Changing an antibody Fv against an onion lectin

How does an antibody grip a surface that water already suits? This site on the bulb-type lectin domain of Allium cepa mixes carboxylates, hydroxyls and backbone groups with a few apolar side chains, and burying a polar group means replacing the hydrogen bonds it makes to water. Nothing here comes from an assay: the structures and all effects on binding are a model's predictions.

Target sequence: RNVLVNNEGLYAGQSLVVEQYTFIMQDDCNLVLYEYSTPIWASNTGVTGKNGCRAVMQADGNFVVYDVKGRAVWASNSRRGNGNYILVLQKDRNVVIYGSDIWSTGTYRK

Starting Fv: VH: QVQLVQSGAEVKKPGASVKVSCKGSGYTFTNYFVHWVRQAPGQRLEWIGEIFFSNGIKKYNQKFKGRVTLTVDISASTAYMELSSLRSEDTAVYYCARITLISGMGALAIWGQGTLVTVSS VL: DVVMTQSPLSLPVTPGEPASISCRSSQSLQFGRGITLLNWYLQKPGQSPQLLIYGVSNRASGVPDRFSGSGSGTDFTLKISRVEAEDVGVYYCMQSLGYPRTFGQGTKVEIK

Here is the predicted structure of the unmutated complex.
């Protein structure tokens, strides 16, 4: 699994994986991107030392790490308003949030 | 608690192979690397390689290229290290280790108890 | 390979006194902004290594605050503010930036 859609998240210990890349919500509340076993990016929120944090791809376009009390401890600061968003861990080792559709069947219901 | 329990000590002759097992308990997480490290008597720790538990992606120390094979059995929560063409200089304690999700950024915080492999004629 | 060099290799100490261990790498261990991949381990007699410090200065869970790490780039230091009898063993620095992962020679701390 390498994708989060609207309102999906990573609970502590959960990750996205593609090839040698792991994007993980650690139990110490640090959100970390690994290449093999080398950390190459982190939210640097690992001061809590306890589990219960979750990273959430929100329907407003923001990707937010919350602590057990529901407080935001980190955010991508990518809020764009209500819409359809997808967070992707890519084979080029990047993590990207996309919100633009390119094509549809046009079959949505009103 | 997460624990790593290794197979017992082995005595081997030169030219043989050894396969050491490392069974994890306390968690069944598959999205992390298991590392292998050895320590010959009186010597520093030496990194052998690593393997990603869920998909088997691995790296080896080039010193052991061609002689070491790392594998996993996901259903048994067990990692294996096989070293072939054994020499007397391969006599060492072999450790498995992994990261912890509680602290650290990829640091090896959870270690097995070690497996003594003795290679003698 | 990244070469890790420790000094001293042997460190006899009196309980209650401070101890300091140096580790030098053959190349910078800094990776990007705010990430430096240097760790410290203690191997007590007859035991497996145990993590003390990760990322230069962060104490692992359960490690007493008398242990502290510092440094940057290629030069790193582990300090024990007041050595206790339970602190005896061999201390290793380890780099986790490059492949293979490499360790220092070890510093044997013992009570004199």
């Amino acid at each position: 699994r390498n994708v989060l859609v609207n309102n999906e998240g990573l609970y502590a210990g959960q990750s996205l994986v593609v090839e040698q890349y792991t994007f993980i919500m650690q139990d110490d509340c640090n959100l970390v991107l690994y290449e093999y076993s080398t950390p190459i990016w982190a939210s640097n929120t690992g001061v809590t030392g306890k589990n219960g944090c979750r990273a959430v791809m929100q329907a407003d376009g923001n990707f937010v790490v919350y602590d057990v009390k529901g407080r935001a401890v980190w955010a991508s600061n990518s809020r764009r308003g209500n819409g359809n968003y997808i967070l992707v861990l890519q084979k080029d080792r990047n993590v990207v949030i996309y919100g633009s559709d390119i094509w549809s069947t046009g079959t949505y219901r009103k | 608690q997460v624990q790593l329990v290794q197979s017992g000590a082995e005595v081997k002759k030169p030219g043989a192979s050894v396969k050491v097992s490392c069974k994890g308990s306390g968690y069944t997480f598959t999205n992390y690397f298991v590392h292998w490290v050895r320590q010959a008597p009186g010597q520093r720790l030496e990194w052998i390689g690593e393997i990603f538990f869920s998909n088997g992606i691995k790296k080896y120390n080039q010193k052991f290229k061609g002689r070491v094979t790392l594998t996993v059995d996901i259903s048994a929560s067990t990692a294996y290290m096989e070293l072939s063409s054994l020499r007397s200089e391969d006599t060492a304690v072999y450790y498995c280790a992994r990261i912890t999700l509680i602290s650290g950024m990829g640091a090896l915080a959870i270690w097995g108890q070690g497996t003594l492999v003795t290679v003698s004629s | 390979d990244v070469v890790m060099t420790q000094s001293p290799l042997s460190l006899p100490v009196t309980p209650g006194e401070p101890a300091s261990i140096s580790c030098r790498s053959s190349q910078s261990l800094q990776f990007g902004r705010g990430i430096t991949l240097l760790n410290w381990y203690l191997q007590k007699p007859g035991q497996s290594p145990q993590l003390l410090i990760y990322g230069v200065s962060n104490r692992a869970s359960g490690v007493p605050d008398r242990f502290s790490g510092s440094g940057s780039g290629t030069d790193f230091t582990l300090k024990i503010s007041r050595v206790e009898a339970e602190d005896v063993g061999v201390y290793y620095c380890m780099q986790s930036l490059g492949y293979p992962r490499t360790f220092g020679q070890g510093t044997k701390v013992e009570i004199k």

HC and LC mark the binder's heavy and light chains, each numbered sequentially rather than by an antibody scheme.

What does HC N31D/G104L with LC V56A do? HC Asn31 hydrogen bonds to target Ser15, HC Gly104 grazes target Asp28 and Tyr34, and LC Val56 has no lasting contact. The mutant is predicted to be neutral, so the start remains the running best. HC Asp31, similar in shape to asparagine, keeps the bond and also meets target Val17, while HC Leu104 finds little to touch.

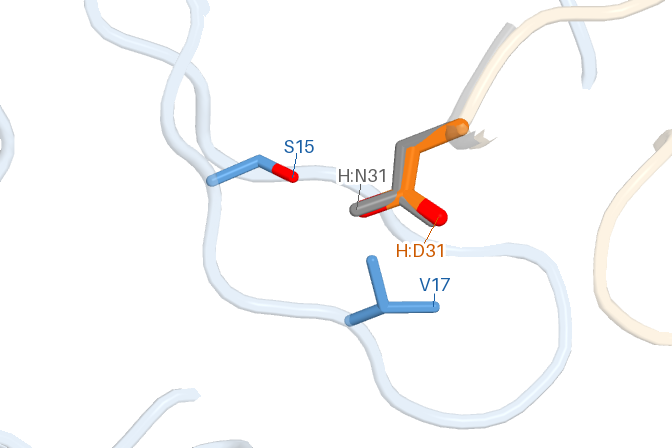
HC N31D beside target Ser15 and Val17, with the old side chain gray, the new one orange and target residues blue. Each close-up shows one of several predicted models, with close polar atoms joined by dashes; the text goes by what most predictions agree on, which may be fewer bonds.

How does HC L101P/G106S fare? Both CDR-H3 residues hydrogen bond through their backbones, HC Leu101 to the backbone of target Asp27 and Asp28, and HC Gly106 to target Tyr34. Predicted affinity is lower, and the changes are dropped. No reliable structure emerges. Proline lacks an amide hydrogen and serine is less flexible than glycine, so either could disturb the loop.

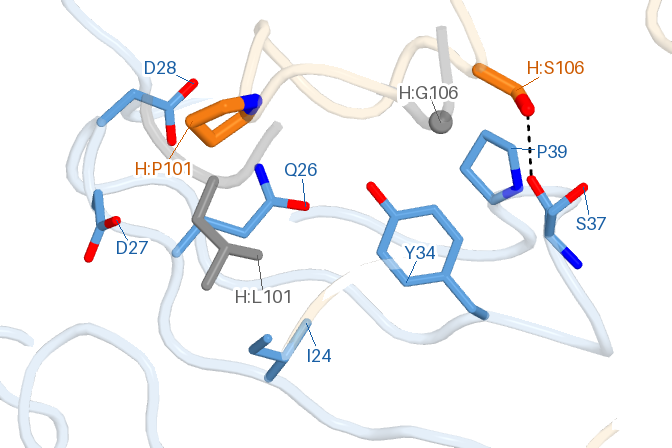
HC L101P/G106S with target residues including Asp27, Asp28 and Tyr34.

What about HC I102R with LC F31I/R33N? HC Ile102 brushes target Asp27 and Asp28, LC Phe31 rests on target Ile40, and LC Arg33 has no settled partner. This mutant ranks far better and becomes the running best. LC Asn33 hydrogen bonds to the backbone of target Ala42 and, through its own backbone, to target Asn44. LC Ile31 still covers target Ile40. HC Arg102 only skims the aspartates, though its charge may suit them. The new bonds plausibly help, but no change is isolated.

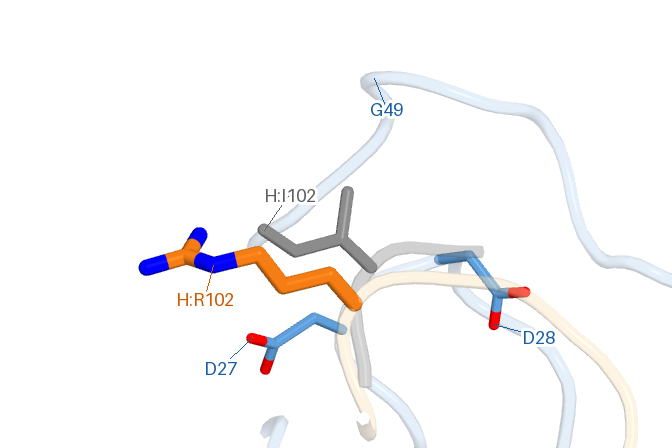
HC I102R near target Asp27, Asp28 and Gly49.

What happens on reverting with HC R102I and LC I31F? HC Arg102 lies at the edge of the target aspartates, and LC Ile31 sits on target Ile40. The mutant is expected to be a weaker binder and is set aside. HC Ile102 gains a backbone bond to target Asp28, but LC Asn33 loses its bond to target Ala42. The asparagine alone therefore seems insufficient for the full earlier gain.

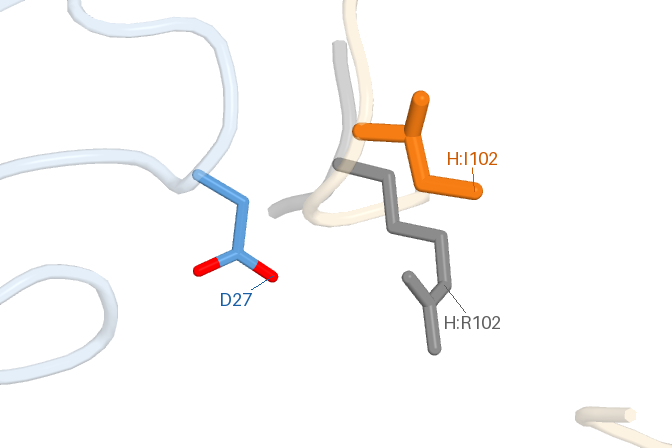
HC R102I beside target Asp27.

Where does HC F52L/S103Y with LC Y99N land? HC Phe52 touches target Val17, HC Ser103 touches target Asp28, and LC Tyr99 skirts target Glu35 to Thr38. It ranks about level and is not kept. HC Tyr103 stays against target Asp28, while HC Leu52 and LC Asn99 fall out of contact. Gains elsewhere, including HC Phe29 against target Gly13 and Ile24, may offset the losses.

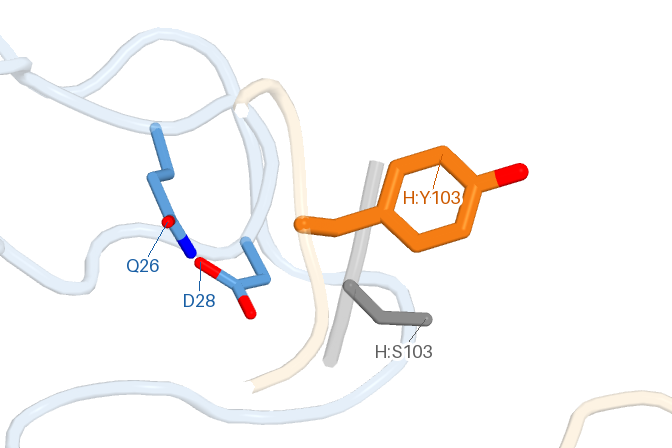
HC S103Y near target Gln26 and Asp28.

And HC S103Y/G104M? HC Ser103 lies against target Asp28, and the backbone of HC Gly104 bonds to target Gln26. Predicted affinity is essentially unchanged, and the running best stands. HC Tyr103 spreads over target Ile24, Gln26 and Tyr34, but HC Met104 lacks the glycine's bond and HC Leu101 leaves target Ile24. The loop appears to trade contacts without net benefit.

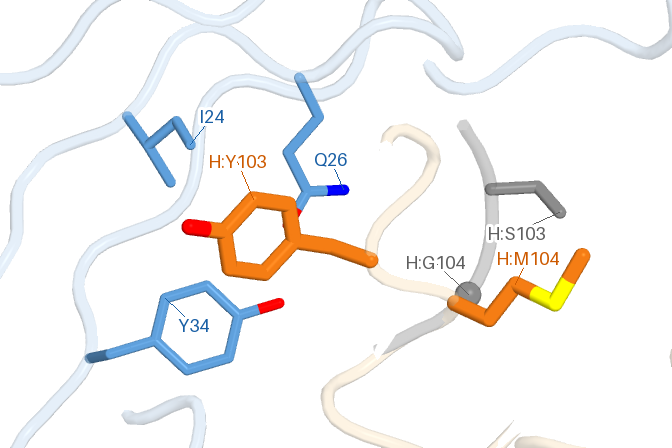
HC S103Y/G104M near target Ile24, Gln26 and Tyr34, with the old binder laid onto the new pose.

What follows from HC F33I with LC N33W? HC Phe33 lies against target Tyr36 and Ser37, and LC Asn33 bonds to target Ala42 and Asn44. The mutant is predicted to bind far more weakly and is discarded. LC Trp33 loses those bonds, HC Ile33 meets target Tyr34 and Ser37, and the binder shifts, giving up contacts at target Ser15, Val17 and Glu19. Losing the aromatic ring, the small amide or both may unseat it.

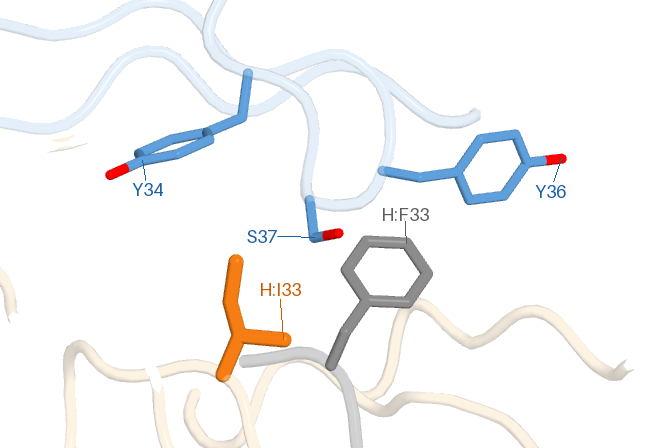
HC F33I among target Tyr34, Tyr36 and Ser37.

How does HC N31D/I57V/R102I compare? HC Asn31 bonds to target Ser15, HC Ile57 touches target Glu19, Gln20 and Tyr36, and HC Arg102 grazes the aspartates. The combination is predicted to be neutral and is not adopted. HC Asp31 keeps the bond, and the shorter HC Val57 still reaches target Gln20 and Tyr36. The loosely engaged arginine seems replaceable here, perhaps because new CDR-H3 backbone bonds to target Asp28 and Tyr34 compensate.

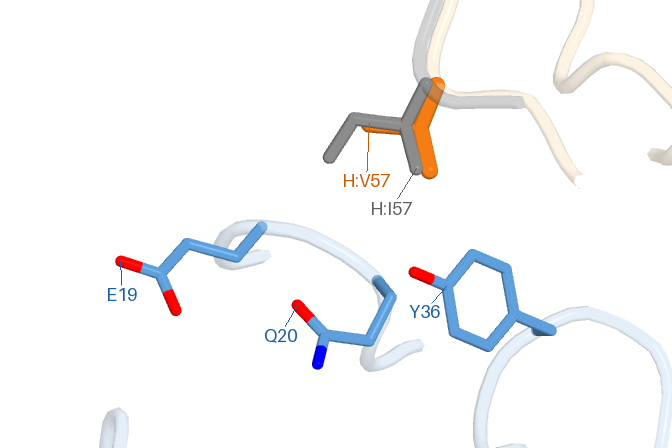
HC I57V beside target Glu19, Gln20 and Tyr36.

What is the effect of HC G104M/A109D? HC Gly104 makes a backbone bond to target Gln26, while HC Ala109 has no regular target contact. Predicted affinity is higher, and both changes join the running best. HC Met104 only brushes target Gln26 and Asp28, and HC Asp109 stays out of contact, so their own contacts do not explain the gain. An indirect effect on loop shape is possible, since HC Arg102 forms a salt bridge with target Asp27 in this design.

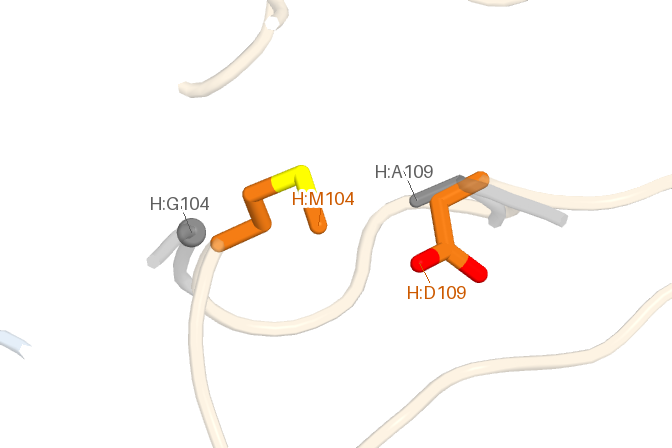
HC G104M/A109D, with no target residue close enough to be drawn.

What comes of HC I99Q/S103Y with LC S96G? HC Ile99 rests on target Ser37, HC Ser103 lightly meets target Gln26, Asp28 and Tyr34, and LC Ser96 grazes target Thr38. The mutant ranks about the same, leaving the running best in place. HC Tyr103 leans on target Asp28. HC Gln99 bonds to the backbone of target Ser37, but HC His35 loses its bond to that serine, suggesting an exchange of partners.

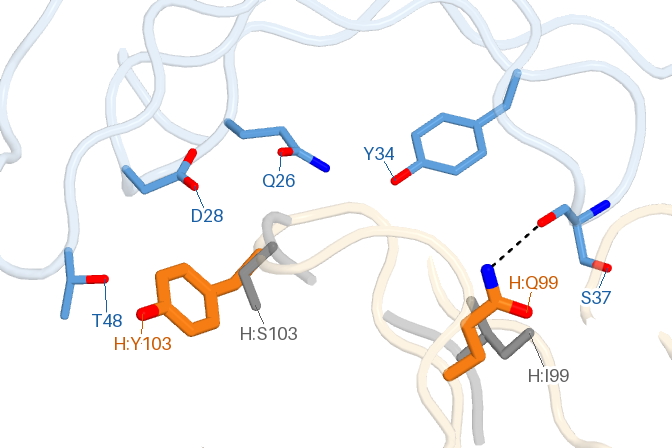
HC I99Q/S103Y with target residues including Asp28, Tyr34 and Ser37.

How does HC I57V/R102V turn out? HC Ile57 touches target Gln20 and Tyr36. HC Arg102 lies against target Gly13 and holds target Asp27 by both backbone bonding and a salt bridge. The mutant is predicted to be deleterious and is dropped. HC Val57 keeps the same partners, while HC Val102 keeps the backbone bond but cannot pair charges. As HC I57V also occurs in a neutral mutant, the lost salt bridge is the likelier cause.

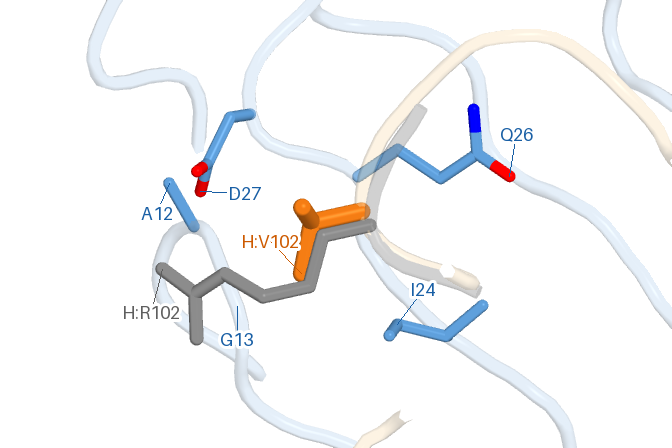
HC R102V near target residues including Gly13, Gln26 and Asp27.

What about HC F52W with LC L97T? HC Phe52 now only skims target Val17 and Thr22, as LC Leu97 does target Thr38. Predicted affinity stays about level, and neither change is kept. The larger ring of HC Trp52 reaches target Val17 and Gln20, but HC Ile57 loses that glutamine and HC Asn31 loses target Ser15 and Ile24, which may cancel the benefit. LC Thr97 makes no lasting contact.

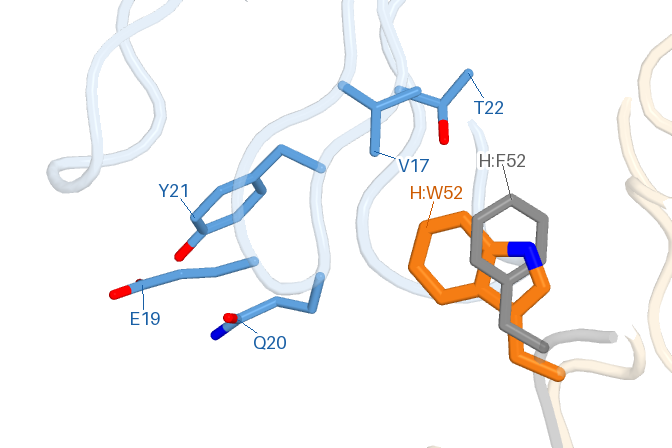
HC F52W beside target residues including Val17, Gln20 and Thr22.

What does HC I99Q/R102I with LC I31F bring? HC Ile99 touches target Ser37, HC Arg102 pairs with target Asp27, and LC Ile31 covers target Ile40. This mutant ranks worse and is left behind. HC Gln99 bonds to target Ser37, again as HC His35 lets go. HC Ile102 merely grazes target Asp28 and Thr48, and the binder shifts. That fits a role for the salt bridge, although the other changes may contribute.

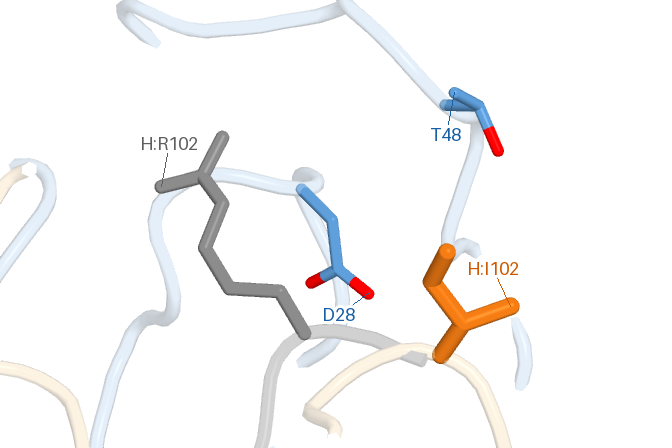
HC R102I near target Asp28 and Thr48, with the old binder laid onto the new pose.

How does HC S103Y with LC S96G fare? Both serines make only glancing contact, HC Ser103 with target Gln26, Asp28 and Tyr34, and LC Ser96 with target Thr38. The mutant is predicted to bind more tightly and becomes the running best. HC Tyr103 lies against target Asp28, and the backbone of HC Met104 gains bonds to target Gln26 and Asp28, suggesting a better seated loop. LC Gly96 remains marginal in contact, but the two changes cannot be separated. The earlier neutral version differs only by HC I99Q, so that glutamine apparently cancels the gain.

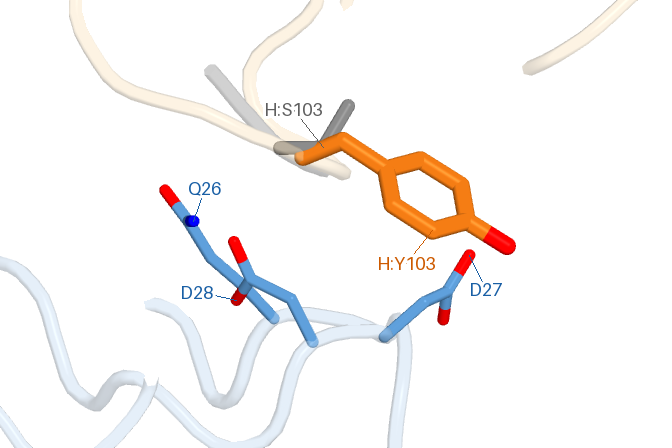
HC S103Y beside target Gln26, Asp27 and Asp28.

What happens with HC N55R/K58I in CDR-H2? HC Asn55 brushes target Glu19, and HC Lys58 brushes target Tyr36. The pair is predicted to be neutral and is not carried forward. HC Arg55 touches target Val17 and bonds to target Thr22 and the Glu19 backbone, while HC Ile58 stays peripheral. The new bonds may only repay the cost of displacing water.

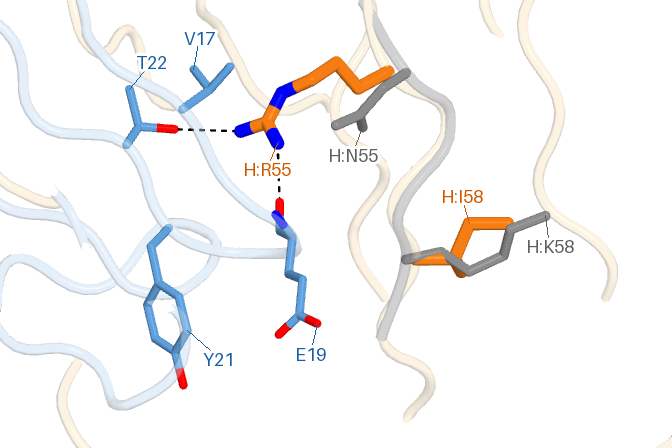
HC N55R/K58I with target Val17, Glu19, Tyr21 and Thr22.

And HC K58F/K59L? HC Lys58 grazes target Tyr36, while HC Lys59 lies against it. The mutant ranks about level, so the running best holds. HC Phe58 and Leu59 repeat those contacts, although HC Asn31 loses target Gly13 and Ile24. The tyrosine probably uses the lysine's hydrocarbon stem, which leucine can replace.

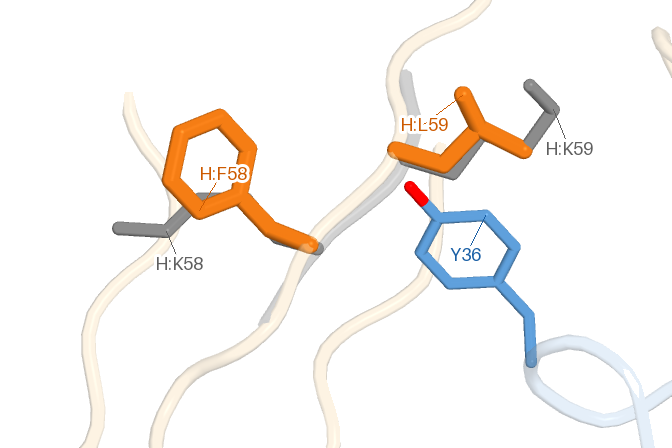
HC K58F/K59L beside target Tyr36.

Where does HC F33W/K59F with LC I31F fall? HC Phe33 touches target Tyr36 and Ser37, HC Lys59 touches the same tyrosine, and LC Ile31 meets target Ile40. Predicted affinity is about the same, and the changes are not kept. Each new ring retains those partners, and HC Trp33 adds a bond to the backbone of target Tyr36. Contacts lost by HC Asn31 and Ile57 may balance that addition.

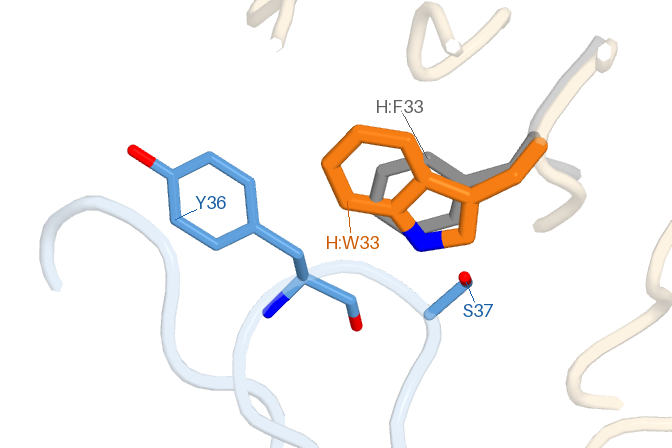
HC F33W against target Tyr36 and Ser37.

Which design is best overall? It carries HC I102R/S103Y/G104M/A109D and LC F31I/R33N/S96G. It is expected to be a far stronger binder than the start, and its interface is modelled with confidence.

Final Fv: VH: QVQLVQSGAEVKKPGASVKVSCKGSGYTFTNYFVHWVRQAPGQRLEWIGEIFFSNGIKKYNQKFKGRVTLTVDISASTAYMELSSLRSEDTAVYYCARITLRYMMGALDIWGQGTLVTVSS VL: DVVMTQSPLSLPVTPGEPASISCRSSQSLQIGNGITLLNWYLQKPGQSPQLLIYGVSNRASGVPDRFSGSGSGTDFTLKISRVEAEDVGVYYCMQGLGYPRTFGQGTKVEIK

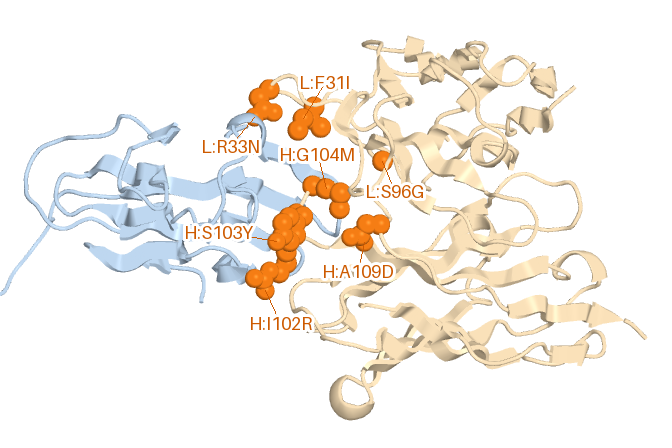
The whole final complex, with the target pale blue, the binder pale orange and side chains that differ from the start as orange spheres.

What does this target want from a binder? The predictions favor a CDR-H3 that offers its backbone to target Gln26, Asp27 and Asp28. HC Arg102 supplies a positive charge, which seems to matter most once it pairs with target Asp27, and HC Tyr103 lays an aromatic side chain against target Asp28. Apolar residues flank them, with HC Leu101 on target Thr22 and Tyr34, and HC Met105 on target Val32 and Pro39.

Around target Ser37 and Thr38, the favored design keeps polar partners at HC His35, HC Glu50, LC Tyr99 and LC Arg101, together with apolar HC Ile99 and an aromatic ring at HC position 33. Further along, it sets hydrophobic LC Leu37 and Ile31 on target Pro39 and Ile40, and the small amide of LC Asn33 against the backbone of target Ala42.

The predictions argue against glutamine at HC position 99, removing the arginine once its salt bridge has formed, and the combinations HC L101P/G106S and HC F33I with LC N33W. Phenylalanine at LC position 31 is tolerated in one combination but appears in no improvement, and mutants with extra bulk or hydrogen bonds in CDR-H2 bring no predicted gain.